Edits to an antibody Fv modelled against an Iodobacter WGR domain-containing protein

Target, a WGR domain-containing protein from Iodobacter (possibly a single domain of it): MAKKLSEEHQQLLDQLQSARCIEWHSIDPSRNRFRFYIIECLPADLFGMLELTIRNGRIGHVSANKPRCLVVVESVQEQVTAMRKECARRLKHGYMPVIVHQ

Starting Fv, with the heavy chain (HC) and light chain (LC) each numbered sequentially: VH: EVQLVESGGGLIQPGGSLRLSCSASEFTLSDNFMTWVRQAPGKGLEWVSIILPYGDTQYADSVKGRFSISRDDSRNTLYLQMNSLRAEDTAVYYCARINLSKSSPFYHYTIDIWGQGTMVTVSS VL: QSALTQPPSASGSPGQSVTISCTGTRSDVVLYSYVSWYQQHPGKAPKLIISEDSKRPSGVPARFSGSKSGNRASLTVSGLQTEDEADYYCSSLETRTLIWVFGTGTKVTVL

Predicted complex (target, then binder):
Amino acid sequence: MAKKLSEEHQQLLDQLQSARCIEWHSIDPSRNRFRFYIIECLPADLFGMLELTIRNGRIGHVSANKPRCLVVVESVQEQVTAMRKECARRLKHGYMPVIVHQ
Amino acid sequence: EVQLVESGGGLIQPGGSLRLSCSASEFTLSDNFMTWVRQAPGKGLEWVSIILPYGDTQYADSVKGRFSISRDDSRNTLYLQMNSLRAEDTAVYYCARINLSKSSPFYHYTIDIWGQGTMVTVSS
Amino acid sequence: QSALTQPPSASGSPGQSVTISCTGTRSDVVLYSYVSWYQQHPGKAPKLIISEDSKRPSGVPARFSGSKSGNRASLTVSGLQTEDEADYYCSSLETRTLIWVFGTGTKVTVL
């Protein structure tokens, strides 16, 4: 059962709803946690399908981080909805945005 | 006051080795991202290396394999071990702190505290 | 061969404005990153004057402003004063890997 988002988190999700790519960081030195999470809305492919991809790993680690498909949808509205859902999940897991590409 | 003080610079021949030290006061060095930045005489700033809390490191290509960043948490001191020195390594070396600020709702990284620098000259 | 290019010099008389550009050789160093600016007086360490493209840290005079449009960031010094004579560097960070890039630097002269 998903927890409710705070009013601050709801405002942030509204600010981010037009983003095409967001890099998130989760920093907790007391737990040796230095994580990044990149969510990207890809443009439509030759068949009109829209992909949402993710990359994640430890901040500062330069080894290859392969993007992977989170979901493929048929419309921009579905892609925006999937993006918002994944952003909400990042906030619940203690991430904050660092860079936003519109 | 929050302060960084570098030491250990000097004159060295090509191929030699030198270790720079950077003492931090009024903050815990191991809780922070720390970096070295250098500046050749009359030239611009060049990033050299970074160390994260818990010890992960990154290096500029120009020094990779020759330089090693480290720290001693008990002495609150950052180090830069420089080996196989070349004439192009001649520079003032700055120790600096990377600040991770929350400018709600975002994280932002900046270099907010710089030491005074220590001069390294690599010459025959 | 920095990925951030600045003009080597700029000048103005007291009270005038000077604008310094910072252009990425690739789009991911300006357009898809945050730019910061550092001021360096001769013989001194650099000092942060603009972060996050346009924010002034506490204690930095309001005559310093930053902006970004496309792959170009700009620092403007308005109401130029003699103490503004210094070198200025833009900087960008690749946040995933923590690799930093500094611009080529601009010497500002107050006439």

All structures and changes in binding described here were predicted by computation, and none was measured.

1. HC D56G + HC Y107K + LC R96I left predicted affinity about level with the starting baseline, and the edits were not kept. In CDR-H2, HC G56 gave up the aspartate's salt bridge to target R58. In CDR-H3, HC K107 retained the backbone hydrogen bond to target P97 and the contact with M96, but lost the tyrosine's contacts with target H25, I27 and V98. In CDR-L3, LC I96 lay against target E23, F36 and I38, dropping a hydrogen bond to E23 but no longer placing a positive charge beside target R55. Relief of that repulsion may have offset the losses, although the design did not separate these effects.

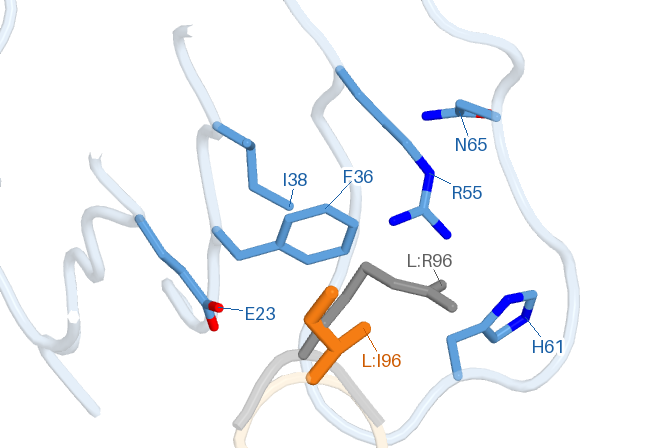
LC R96I near target E23, F36, I38 and R55, with the old side chain in gray, the new one in orange and target residues in blue. The close-ups each come from a single predicted structure, whose polar contacts are dashed; only those that persist from model to model count as bonds in the text.

2. LC V30G made no appreciable difference to the modelled interaction, so the baseline stood. The valine, in CDR-L1, had no consistent contact with the target, and the glycine only grazed target H101. Elsewhere, HC D56 gained a hydrogen bond to target H61, without evident benefit. The side chain at LC 30 appeared to contribute little.

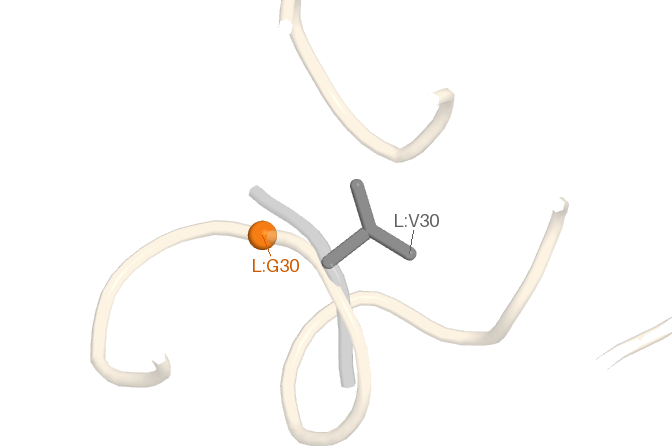
LC V30G, with the old binder laid onto the new pose and no target residue close enough to be drawn.

3. HC Y107I was predicted to stabilize the complex and became the baseline. The tyrosine had rested on target H25, I27, M96 and V98, all strand residues. The isoleucine kept H25 and M96, along with the backbone hydrogen bond to target P97. Since no contact was gained, the contacts alone did not explain the improvement. One possibility is that a compact, β-branched side chain fitted this largely nonpolar patch more easily and supported the extended backbone that pairs with the target strand.

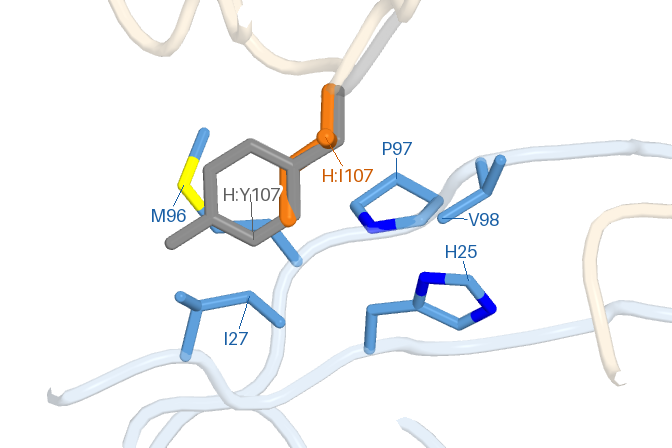
HC Y107I among target H25, I27, M96, P97 and V98.

4. With HC Y54S + LC V30G + LC R96G, predicted affinity rose, and all three edits were carried forward. In the baseline, HC Y54 had touched target P29, N32 and F34 and hydrogen-bonded to the P29 backbone; the serine touched only F34. LC 30 had no consistent contact before or after. LC G96 preserved the backbone hydrogen bond to target E23, while giving up the contact with F36, a backbone hydrogen bond to G60 and the close approach of like charges at R55. Other residues adjusted: HC F33, L52 and Y109 gained contacts with target I27, I59 and V98, respectively, whereas HC Q58, LC Y34 and LC T95 each lost an interaction. Removing the repulsion was a plausible contributor, and LC V30G had been neutral alone in design 2, but no single edit could be credited.

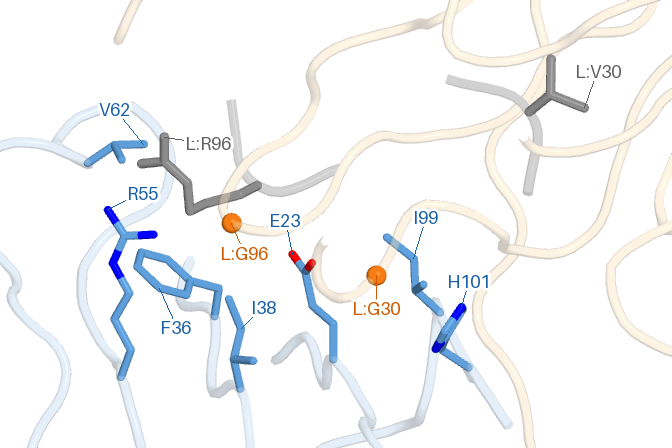
LC R96G and LC V30G, shown with target E23, F36, R55, I99 and H101.

5. HC F33Y + HC S54A + LC S33D was strongly disfavored by the calculation and was discarded. In the baseline, HC F33 of CDR-H1 lay against target I27 and F34, HC S54 against target F34, and LC S33 of CDR-L1 against target I99. The edited Fv could not be placed reliably on the target, so there were no new contacts to compare. A hydroxyl added beside I27 and F34, or a carboxylate beside I99, could be costly to bury against such nonpolar side chains, but the responsible edit was not identified.

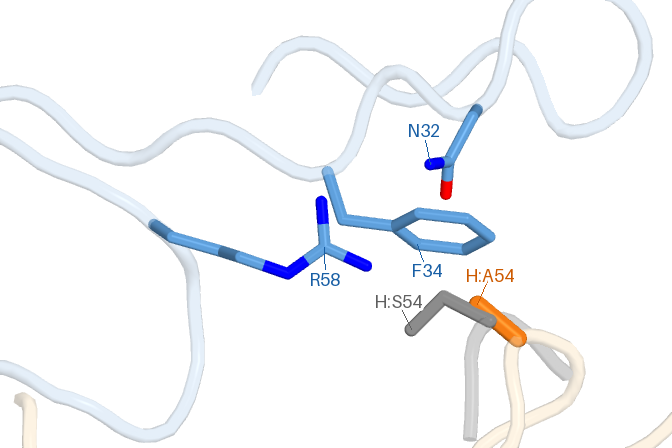
HC S54A, shown with target N32, F34 and R58.

6. The modelled interaction got stronger with HC P105G, which joined the baseline. The proline, in CDR-H3, had leaned on target L12 in a helix. The glycine made only glancing contact with target L12, M96 and P97. HC Q58 also lost its contact with target G60, and HC K102 its hydrogen bond to the backbone of target I27. Added contact therefore seemed an unlikely explanation. Freed from the proline ring, the loop may have seated the neighboring HC F106 and I107 with less strain.

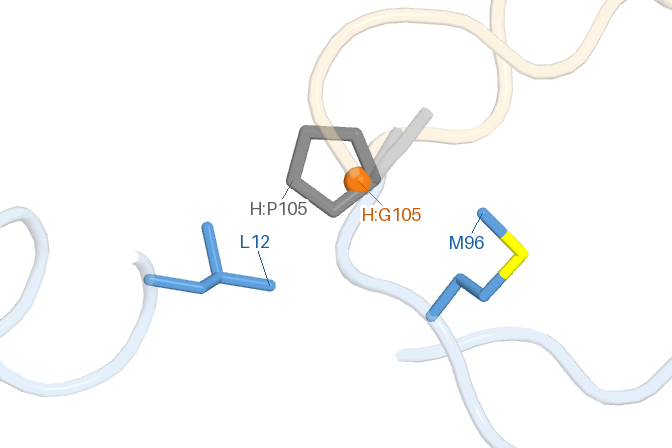
HC P105G beside target L12 and M96.

7. HC S54T was predicted to be tolerated without advantage, and the serine was retained. Both residues touched target F34, and the extra methyl group found no new partner. HC Q58 regained its contact with target G60. Either small hydroxyl-bearing side chain appeared adequate at this CDR-H2 position.

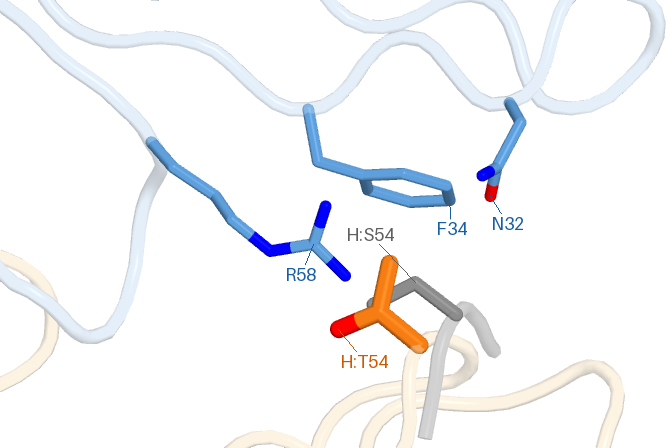
HC S54T near target N32, F34 and R58.

8. HC P53K + HC F106Y + LC T95S was predicted to destabilize the complex severely, leaving the baseline in place. The Fv adopted a different pose. HC P53 had rested on target F34, whereas the lysine formed a salt bridge with target E74. HC F106 had been nested among target L12, P97, V98 and V100, whereas the tyrosine only brushed target K66 and P67. LC S95 lost the threonine's light contacts with target E23, I38 and I99. Both HC edits added polar groups at nonpolar contacts, which may have undermined the original pose, though their individual effects were not resolved.

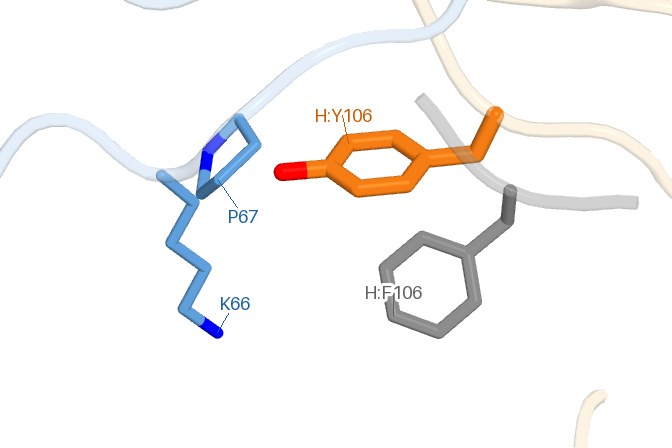
HC F106Y with target K66 and P67, the old binder laid onto the new pose.

9. Predicted affinity fell sharply with HC F106I, and the edit was dropped. The phenylalanine had bridged target L12 in the helix and P97, V98 and V100 in the strand; the isoleucine reached only P97. Contacts also disappeared between HC L52 and target F34, LC L93 and target I99, and LC T97 and target F36, although HC Q58 gained a hydrogen bond to the target G60 backbone. Hydrophobicity alone was apparently insufficient here. The length and flat face of the ring probably anchored the loop and helped position both chains.

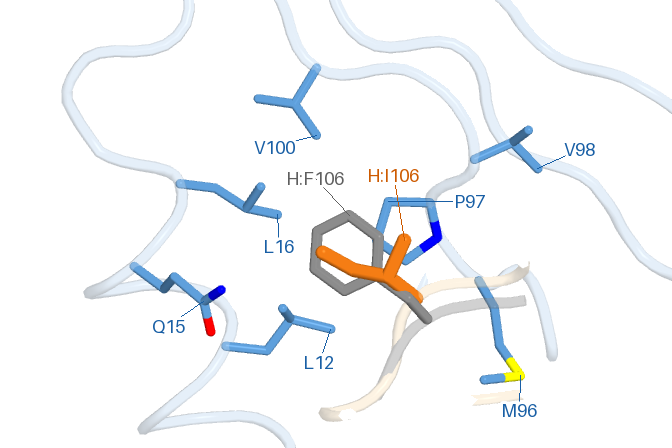
HC F106I, shown with target L12, P97, V98 and V100.

10. HC G105I was predicted to be damaging, so the glycine stayed. Where the glycine had skimmed target L12, M96 and P97, the isoleucine pressed against target E8 and L12. HC Q58 and HC K102 also recovered the interactions lost in design 6, so the contacts did not account for the decline. Like proline, a β-branched residue restricts the backbone, and this may have been unfavorable at this point in CDR-H3.

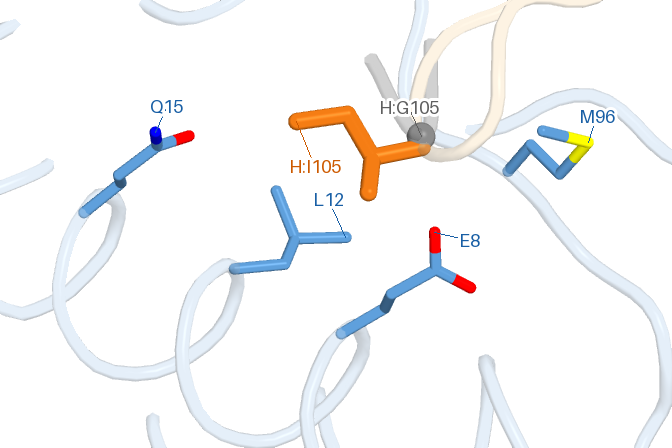
HC G105I next to target E8, L12, Q15 and M96.

11. The calculation neither favored nor disfavored LC S33H, and the baseline was unchanged. The serine had touched target I99, and the histidine extended this contact to target V100. This CDR-L1 position seemed to have room for a larger side chain, but the additional contact brought no predicted gain.

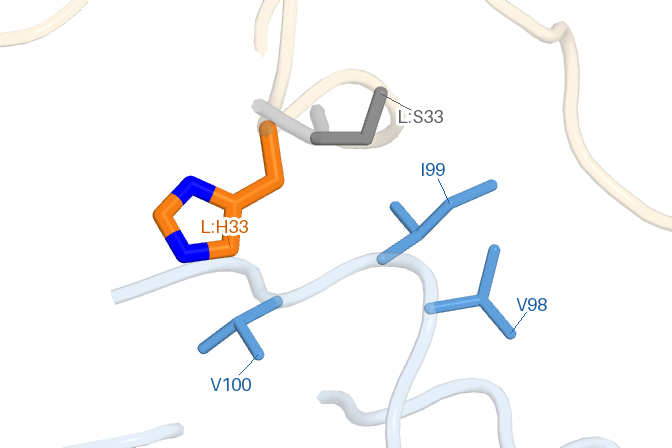
LC S33H alongside target V98, I99 and V100.

12. The modelled interaction became much weaker with HC D56I + HC G105M + HC F106Y, and none of these edits was adopted. HC I56 remained next to target R58 and H61 but could form neither the aspartate's salt bridge to the former nor its hydrogen bond to the latter. HC M105 reached target E8, H9 and L12, where the glycine had made little contact. HC Y106 kept target L12, P97 and V100 but lost V98. LC L93, T97 and L98 lost contact with target I99, F36 and H25, respectively. The missing charge pair and a hydroxyl in the nonpolar site around HC 106 were both plausible causes. HC F106Y had also been present in design 8, but was isolated in neither case.

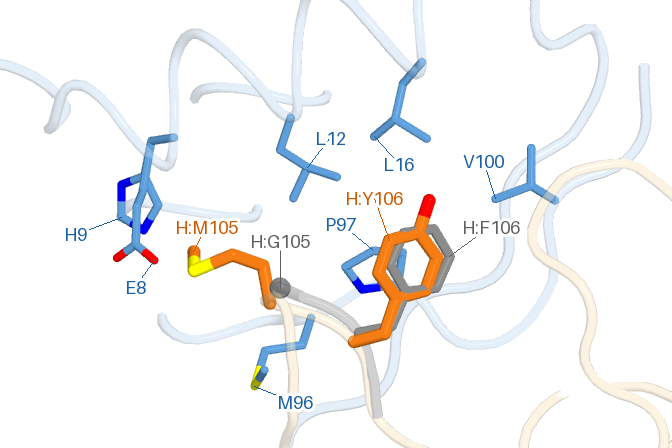
HC F106Y and HC G105M with target E8, H9, L12, P97 and V100.

13. HC Y109G was predicted to be highly damaging and was rejected. The CDR-H3 tyrosine had hydrogen-bonded to target H25 and lain against both H25 and V98. With glycine, the model found no dependable binding arrangement. Deleting the side chain removed a polar partner and a broad ring surface together, and may also have loosened the loop.

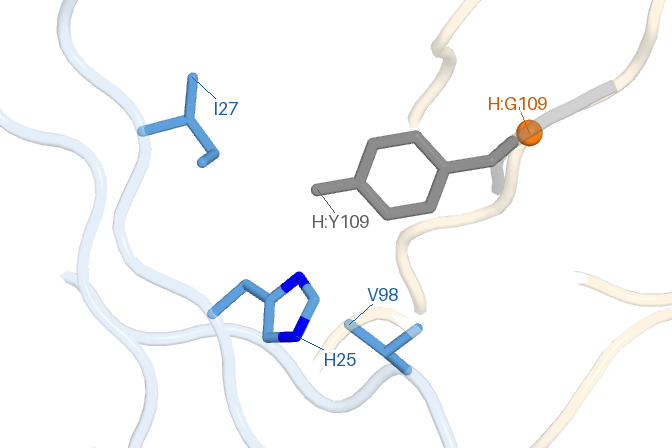
HC Y109G with target H25, I27 and V98, the variant laid onto the earlier design's pose.

14. Predicted affinity held steady with LC T97L, which was not carried forward. The CDR-L3 threonine had touched target F36, I59 and V62, while the leucine touched only F36. A more hydrophobic contact with that ring may have compensated for the narrower footprint, or the lost contacts may have mattered little.

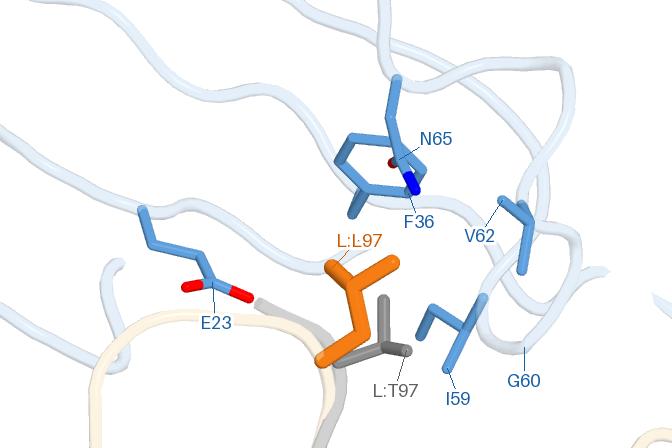
LC T97L near target F36, I59 and V62.

15. HC G105M was predicted to be tolerated but no better than the baseline, which kept its glycine. The methionine replaced faint contacts with target L12, M96 and P97 by fuller ones with target E8, H9 and L12. Its neutrality suggested that the loss in design 12 involved HC D56I, HC F106Y or the combination. It also argued against size as the problem at HC 105: glycine and unbranched methionine both fared better than the more constraining proline and isoleucine.

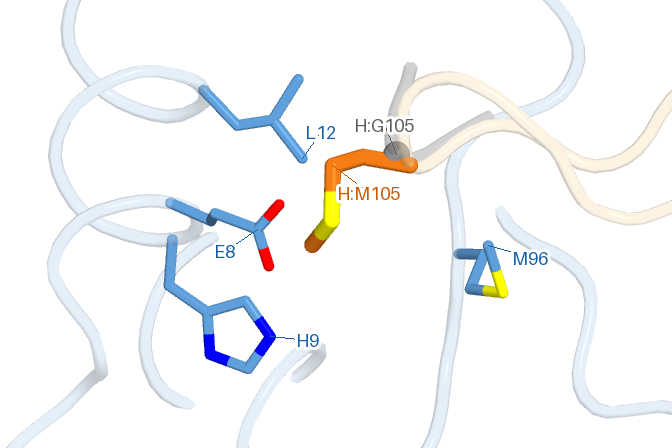
HC G105M beside target E8, H9, L12 and M96.

16. HC Y109N was heavily disfavored by the calculation, and the tyrosine was retained. The asparagine lost both the hydrogen bond and the ring contact with target H25, and made only marginal contact with target V98. LC L98 also lost its contact with target H25. Although asparagine can form hydrogen bonds, it was probably too short to make this one. Together with design 13, this suggested a need for tyrosine's reach and aromatic surface.

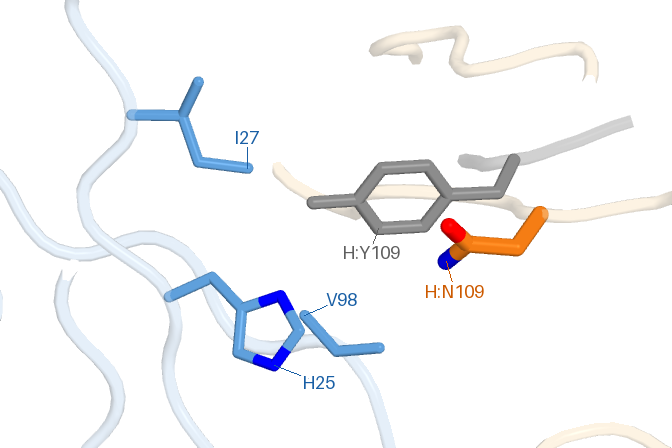
HC Y109N, shown with target H25, I27 and V98.

The best design overall was design 6, which carried HC Y54S + HC P105G + HC Y107I + LC V30G + LC R96G. Its interface was modelled with confidence, and its predicted affinity was far above that of the starting Fv.

Final sequence: VH: EVQLVESGGGLIQPGGSLRLSCSASEFTLSDNFMTWVRQAPGKGLEWVSIILPSGDTQYADSVKGRFSISRDDSRNTLYLQMNSLRAEDTAVYYCARINLSKSSGFIHYTIDIWGQGTMVTVSS VL: QSALTQPPSASGSPGQSVTISCTGTRSDVGLYSYVSWYQQHPGKAPKLIISEDSKRPSGVPARFSGSKSGNRASLTVSGLQTEDEADYYCSSLETGTLIWVFGTGTKVTVL

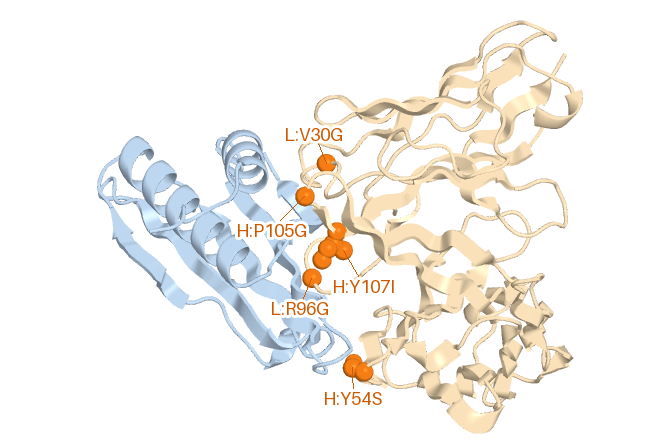
The whole final complex, with the target in pale blue, the binder in pale orange and side chains that differ from the start as orange spheres.

The predictions favored an interface carried by CDR-H3, with two aromatic anchors: phenylalanine at HC 106, spanning target L12, P97, V98 and V100, and tyrosine at HC 109, engaging target H25 and V98. Isoleucine was preferred to tyrosine at HC 107, whose backbone paired with target P97. At HC 105, glycine was favored and methionine was comparable.

The supporting preferences were less certain, because they rested largely on combined edits. The best design kept nonpolar HC F33, L52 and P53 against target F34, a small residue at HC 54, an aspartate at HC 56 facing target R58 and H61, and an uncharged glycine at LC 96 bonded through its backbone to target E23. LC 30, 33 and 97 each accepted a substitution with little predicted effect.

The calculations argued most clearly against shrinking either aromatic anchor or placing proline or isoleucine at HC 105. More tentatively, they disfavored a hydroxyl on the HC 106 ring, added polarity against target F34 or a charge against target I99, and a positive charge near target R55.